# Shaping a Two-Helix Minibinder for a Sel1 Repeat Protein

## The target and its site

The target was a Sel1 repeat family protein from Ectothiorhodospiraceae, and the sequence below may be one domain of it. Sel1 repeats are short helical units that stack side by side and often serve as surfaces for binding other proteins. The binder was a minibinder of 64 residues. Every structure and every effect described here came out of computation, and nothing has been checked at the bench.

Target sequence: MAQAAYAIGRRYEMGDGVAMQMETAARFYRQAALRGLPEAQHALGFLHATGQGVPRSNELAVSWLQQAAENGHAEAQHNLGVMYAEGRGVEVDYQTAVKWFYQAAINGCGPAREWLESRSDEAITVG

Starting design: MKKLTKEEIKALLDKVLELAAEYREERAKAEDPNNEEAKRKVASLGEQMRYIYIILIAALAEPL

The site lay mostly on target helices, with Tyr94, Gln95, Val98, Lys99, Tyr102, Ala105, Ile106, Arg113, Leu116, Glu117 and Arg119, and ran into a loop with Ser120, Asp121 and Glu122. It therefore offered oily and aromatic surface in its middle and charged groups around it.

The binder met this site with two helices and a C-terminal loop. Each design below was compared with the running best, which at first was the starting design. A design replaced the running best only if it ranked higher.

## Helix 1 and helix 2 across the central surface

The first design carried p.Asp14Glu/p.Met49Leu. It ranked far lower than the running best, which stayed as it was. In the running best, binder Asp14 on helix 1 formed a salt bridge with target Arg113, while Met49 on helix 2 made a hydrogen bond to Tyr102 through its backbone. The model gave no trustworthy placement for the new design, so its contacts could not be read. Glutamate keeps the negative charge but is longer, which may have suited Arg113 less well; the pair does not show which mutation mattered.

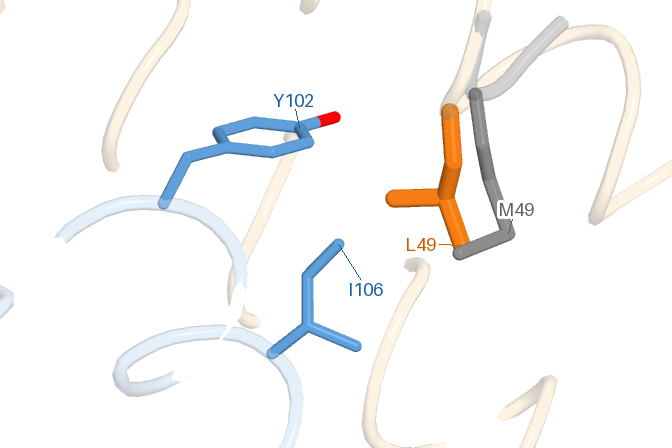
Close-up of p.Met49Leu with target residues Tyr102 and Ile106 (old side chain gray, new one orange, target residues blue). Throughout, dashed lines are the polar contacts of just the one model drawn; the text follows the consensus of the predictions, so the two can differ.

Next came p.Leu13Phe, a single mutation on helix 1. Its predicted effect was strongly negative, and the running best was kept. Leu13 had rested against Arg113, Leu116 and Glu117 of the target. Phenylalanine is also oily, but its ring is larger and flat, so a likely reason is that it did not fit the space leucine had filled. The binding pose became uncertain, leaving no new contacts to confirm this.

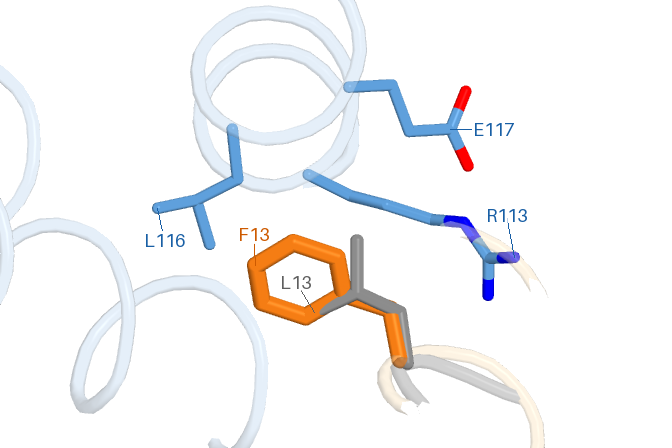
Close-up of p.Leu13Phe, laid onto the earlier design's pose, with target residues Arg113, Leu116 and Glu117.

The following design joined two helix 2 mutations, p.Met49Phe/p.Leu56Tyr. This pair was predicted to impair binding severely and was not carried forward. Both positions faced target Tyr102: Met49 through its backbone hydrogen bond, Leu56 through side-chain contact. Two bulky aromatic rings may have crowded this spot, though the model offered no dependable pose, and the two effects could not be separated.

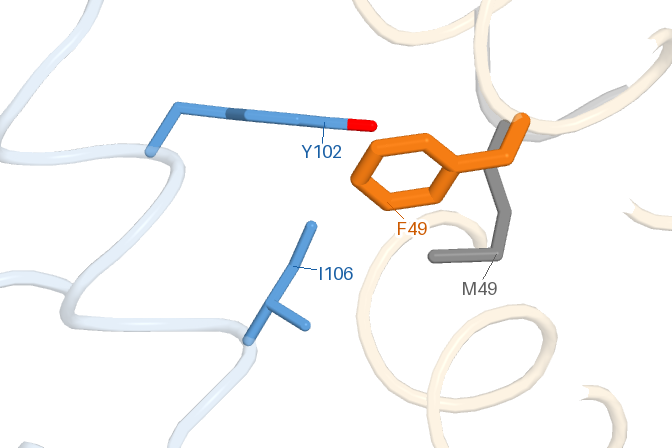
Close-up of p.Met49Phe, laid onto the earlier design's pose, with target residues Tyr102 and Ile106.

Then p.Asp14Gln/p.Leu60Asp was tried. It ranked far lower, and the running best did not change. Glutamine has no charge with which to keep the salt bridge to Arg113. Leu60, near the end of helix 2, had touched Leu116, Arg119 and Ser120, and its backbone had bonded to Arg119. Aspartate might seem attractive beside an arginine, but it also places a charge near oily Leu116. Either change could have contributed to the loss of a credible pose.

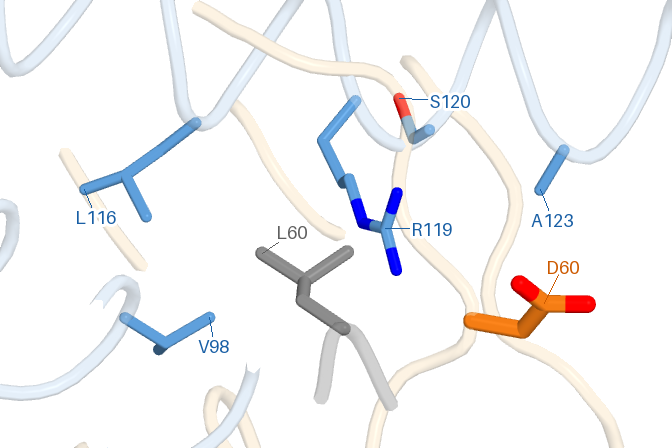
Close-up of p.Leu60Asp, laid onto the earlier design's pose, with target residues Val98, Leu116, Arg119, Ser120 and Ala123.

The same two regions of helix 2 changed in p.Met49Asn/p.Leu60Tyr. Here too the design was expected to reduce affinity by a wide margin, so the running best stood. Asparagine swapped an oily side chain for a polar one near Tyr102, and tyrosine put a large ring where Leu60 had met Leu116, Arg119 and Ser120. Poor fit at one or both places is plausible, but the modelled complex was too uncertain to tell.

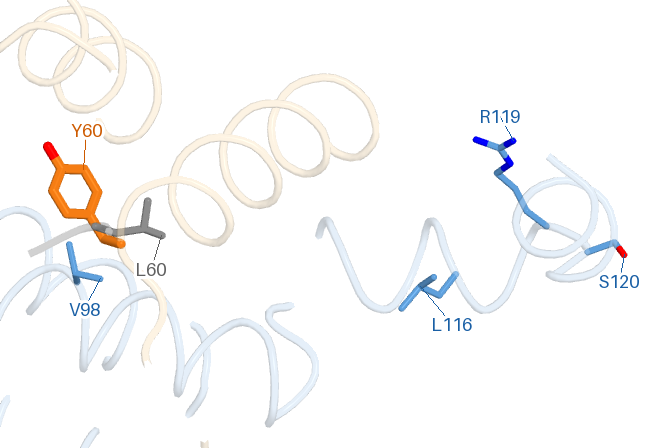
Close-up of p.Leu60Tyr with target residues Val98, Leu116, Arg119 and Ser120.

## The end of helix 2 and the loop after it

A smaller mutation followed in the C-terminal loop, p.Ala61Gly. It ranked about level with the running best, which was retained. Ala61 had sat against target Tyr94 and Gln95. Glycine, lacking the methyl group, left only light contact with those residues and Val98. The near-equal ranking suggests that this methyl contributed little to predicted binding.

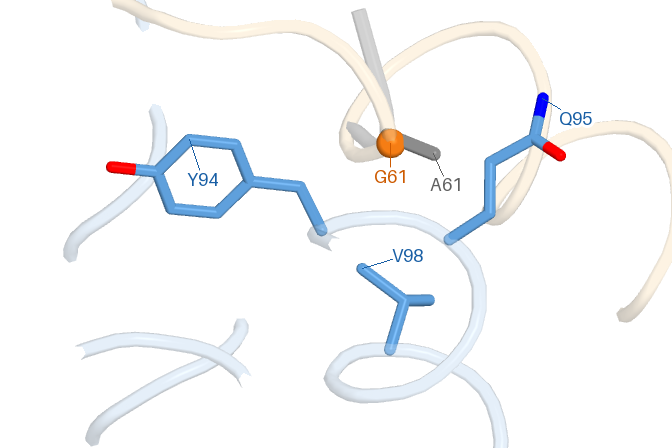
Close-up of p.Ala61Gly with target residues Tyr94, Gln95 and Val98.

One residue earlier, p.Leu60Met was tested by itself. The predicted effect was strongly negative, and the mutation was dropped. Methionine is oily like leucine, so loss of oiliness cannot be the explanation. Its longer, unbranched shape may have matched the surface of Leu116, Arg119 and Ser120 less well. The pose was again unreliable, but with only one mutation present, the drop could be assigned to position 60.

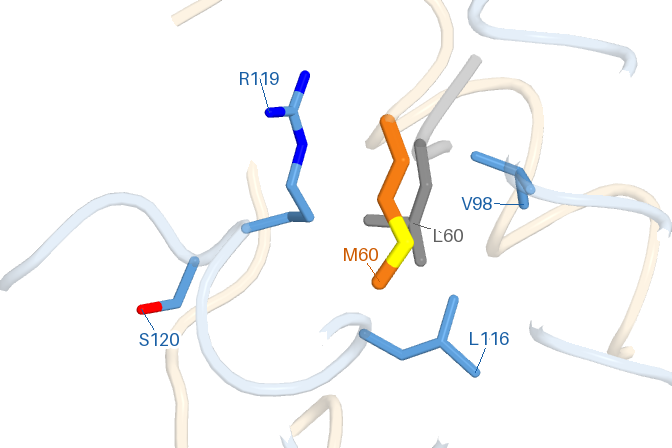
Close-up of p.Leu60Met with target residues Val98, Leu116, Arg119 and Ser120.

## Helix 1 from Leu17 back to Lys6

The next design combined p.Leu17Arg/p.Leu56Val. It was predicted to bind much more weakly than the running best, which remained in place. Leu17 had touched Ile106 of the target, an oily pairing that a charged arginine suits poorly. Valine at position 56 stayed oily but was smaller, perhaps leaving less contact with Tyr102. With no confident complex to inspect, the two contributions stayed tangled.

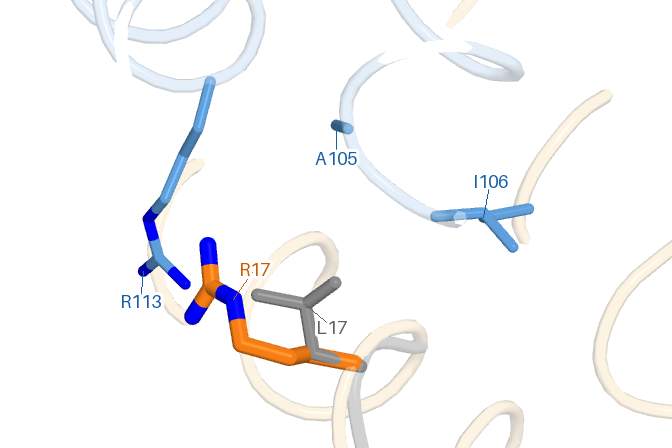
Close-up of p.Leu17Arg, laid onto the earlier design's pose, with target residues Ala105, Ile106 and Arg113.

Both mutations in p.Lys6Gln/p.Leu13His lay on helix 1. The design ranked far lower and was set aside. Lys6 had formed a salt bridge with target Asp121, which uncharged glutamine cannot do. Histidine is more polar than leucine and a weaker match for Leu116. Either loss could be involved, and the model did not place the binder clearly enough to say more.

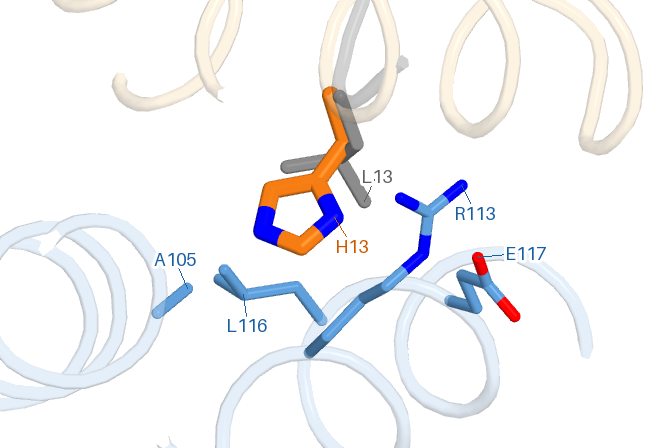
Close-up of p.Leu13His, laid onto the earlier design's pose, with target residues Ala105, Arg113, Leu116 and Glu117.

In p.Lys6Asp/p.Ala61Gly, a new mutation was paired with one already seen alone. The pair was expected to reduce affinity greatly, and the running best was unchanged. Because p.Ala61Gly by itself had ranked about level, p.Lys6Asp, or its combination with glycine, was the likelier source of trouble. Aspartate would set a negative charge against the negative Asp121, a probable repulsion, although no firm pose was available to show it.

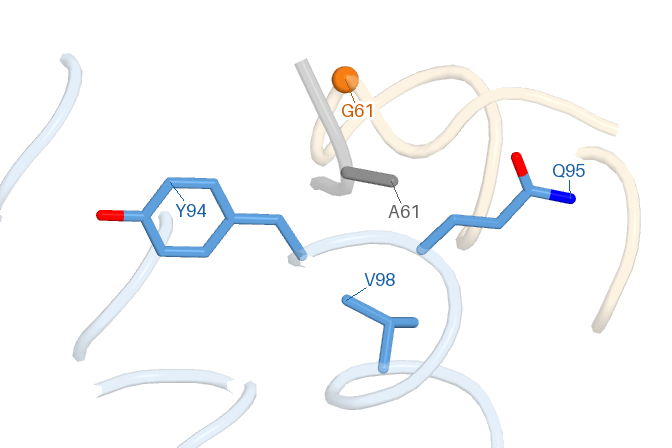
Close-up of p.Ala61Gly, laid onto the earlier design's pose, with target residues Tyr94, Gln95 and Val98.

Two conservative changes made up p.Ile9Val/p.Leu17Met. This design ranked higher and became the new running best, so both mutations were carried forward. Ile9 had made only slight contact with Leu116, Glu117 and Ser120; Val9 sat more firmly against Glu117 and Ser120. Met17 kept the contact with Ile106, and Lys6 gained one with Glu117. The smaller valine may have let helix 1 settle closer, but the pair does not reveal how much each mutation contributed.

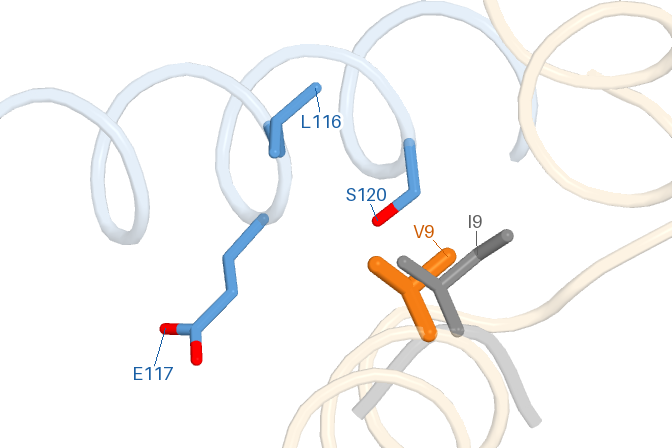
Close-up of p.Ile9Val with target residues Leu116, Glu117 and Ser120.

## Back to helix 2 and the C-terminal loop

On this new background, p.Met49Leu was tried alone. It ranked lower, a plain drop rather than a collapse, and Met49 was kept. The backbone hydrogen bond to Tyr102 survived, so the listed contacts do not explain the decline. Leucine's different shape may have fitted slightly less well.

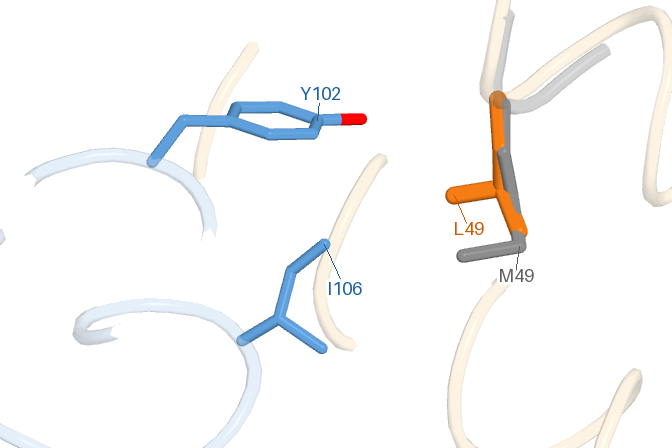
Close-up of p.Met49Leu with target residues Tyr102 and Ile106.

The mutation p.Leu60Tyr also returned without a partner. It was predicted to impair binding severely, and the running best held. Earlier it had been mixed with a change at Met49; now the large penalty belonged to tyrosine at position 60 itself. Its bulky ring probably did not fit where leucine met Leu116 and Arg119, though the model gave no clear pose as evidence.

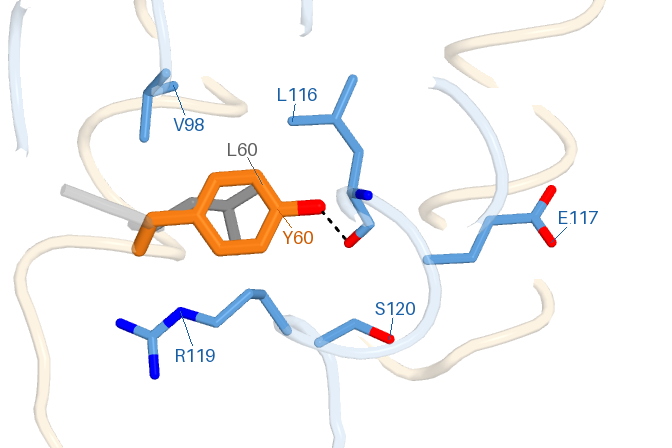
Close-up of p.Leu60Tyr with target residues Val98, Leu116, Glu117, Arg119 and Ser120.

A further design held p.Asp14Ser/p.Ala61Leu. Its predicted effect was strongly negative, so neither mutation was retained. Serine has no charge to pair with Arg113, while leucine is much larger than the alanine that had touched Tyr94 and Gln95. Each is a reasonable suspect, but the uncertain pose and the pairing prevent a verdict.

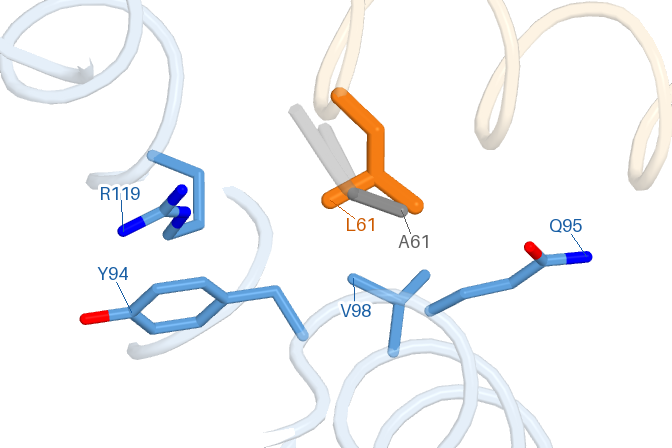
Close-up of p.Ala61Leu with target residues Tyr94, Gln95, Val98 and Arg119.

Charge was reversed in the loop by p.Glu62Lys. The mutation was predicted to improve binding, and it joined the running best. Before and after, the backbone of residue 62 bonded to target Arg119. What changed was the side chain: Lys62 formed a salt bridge with Asp121, and neighbouring Ala61 gained contact with Val98. The new attraction between opposite charges is the likeliest reason for the gain.

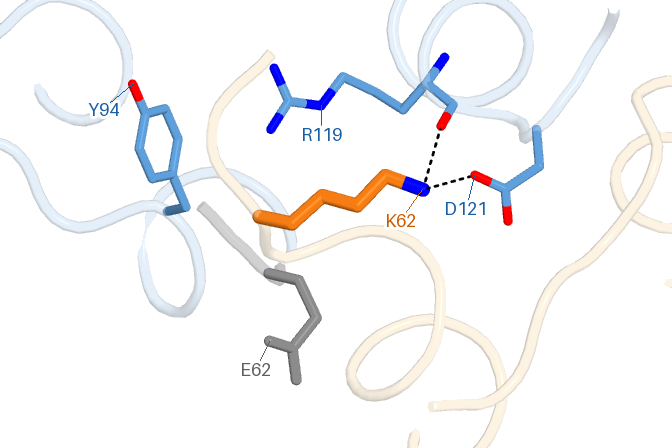
Close-up of p.Glu62Lys with target residues Tyr94, Arg119 and Asp121.

## Lys6 and Val16 on helix 1

The design p.Lys6Leu/p.Val16Lys exchanged a charged residue for an oily one and an oily one for a charged one. It ranked far lower, leaving the running best intact. By this stage Lys6 lay against Glu117 and made a backbone hydrogen bond to Ser120; Val16 touched Tyr102 and Ile106. Leucine cannot offer a positive charge to Glu117, and lysine is a poor match for oily Ile106. Which swap did more harm was unclear, as no reliable pose emerged.

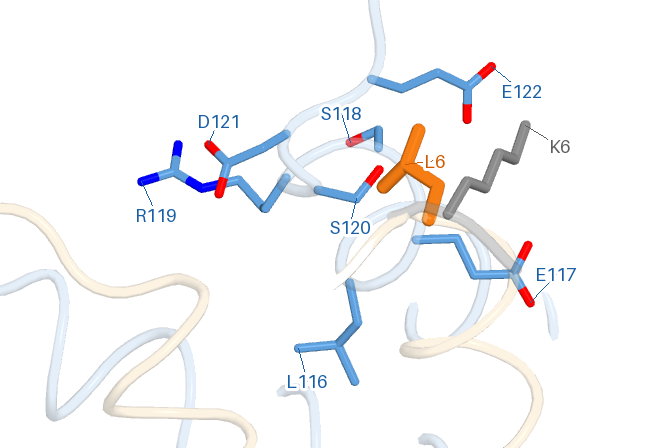
Close-up of p.Lys6Leu, laid onto the earlier design's pose, with target residues Leu116, Glu117, Ser118, Arg119, Ser120, Asp121 and Glu122.

## The assembled interface

The overall best was the starting design with p.Ile9Val/p.Leu17Met/p.Glu62Lys. It ranked far higher than the start, and its modelled pose was confident.

Best design: MKKLTKEEVKALLDKVMELAAEYREERAKAEDPNNEEAKRKVASLGEQMRYIYIILIAALAKPL

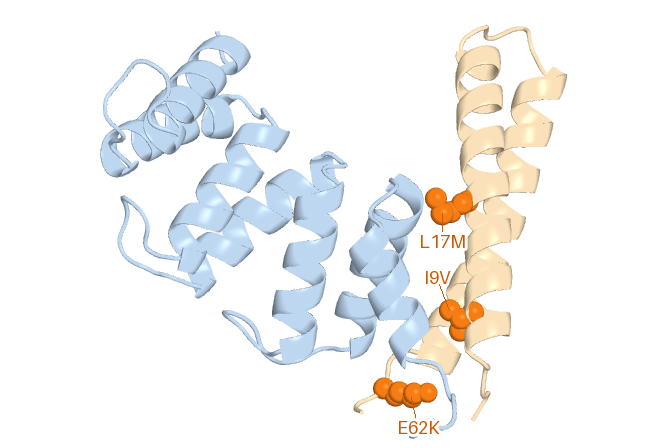
The whole final complex, with the target in pale blue, the binder in pale orange, and the side chains that differ from the start as orange spheres.

## What this target wants from a binder

The predictions favor an oily core flanked by well-placed charges. Leu60 is the clearest anchor: methionine and tyrosine each failed there alone, so keeping leucine's size and shape beside Leu116 and Arg119 is the safest course. Leu13 looks similarly demanding, since phenylalanine alone was heavily penalized. Met49 is favored over leucine, more mildly.

Other lessons carry more doubt because the mutations came in pairs. Oily side chains appear to suit positions 16, 17 and 56, facing Tyr102 and Ile106. A negative charge at position 14 matches Arg113, and aspartate was never bettered there, even by glutamate. A positive charge at position 6 suits the acidic Glu117 and Asp121. Valine at position 9 with methionine at 17 is favored as a pair.

In the loop, lysine at position 62 is supported by a mutation made alone, and it pairs with Asp121. Position 61 tolerates glycine, while leucine there remains suspect. The predictions advise against added bulk at positions 13 and 60, against negative charge facing Asp121, and against charged side chains in the oily centre. Tyr53 and Ile57 also touch the target in the model, but they were never varied, so their importance remains open.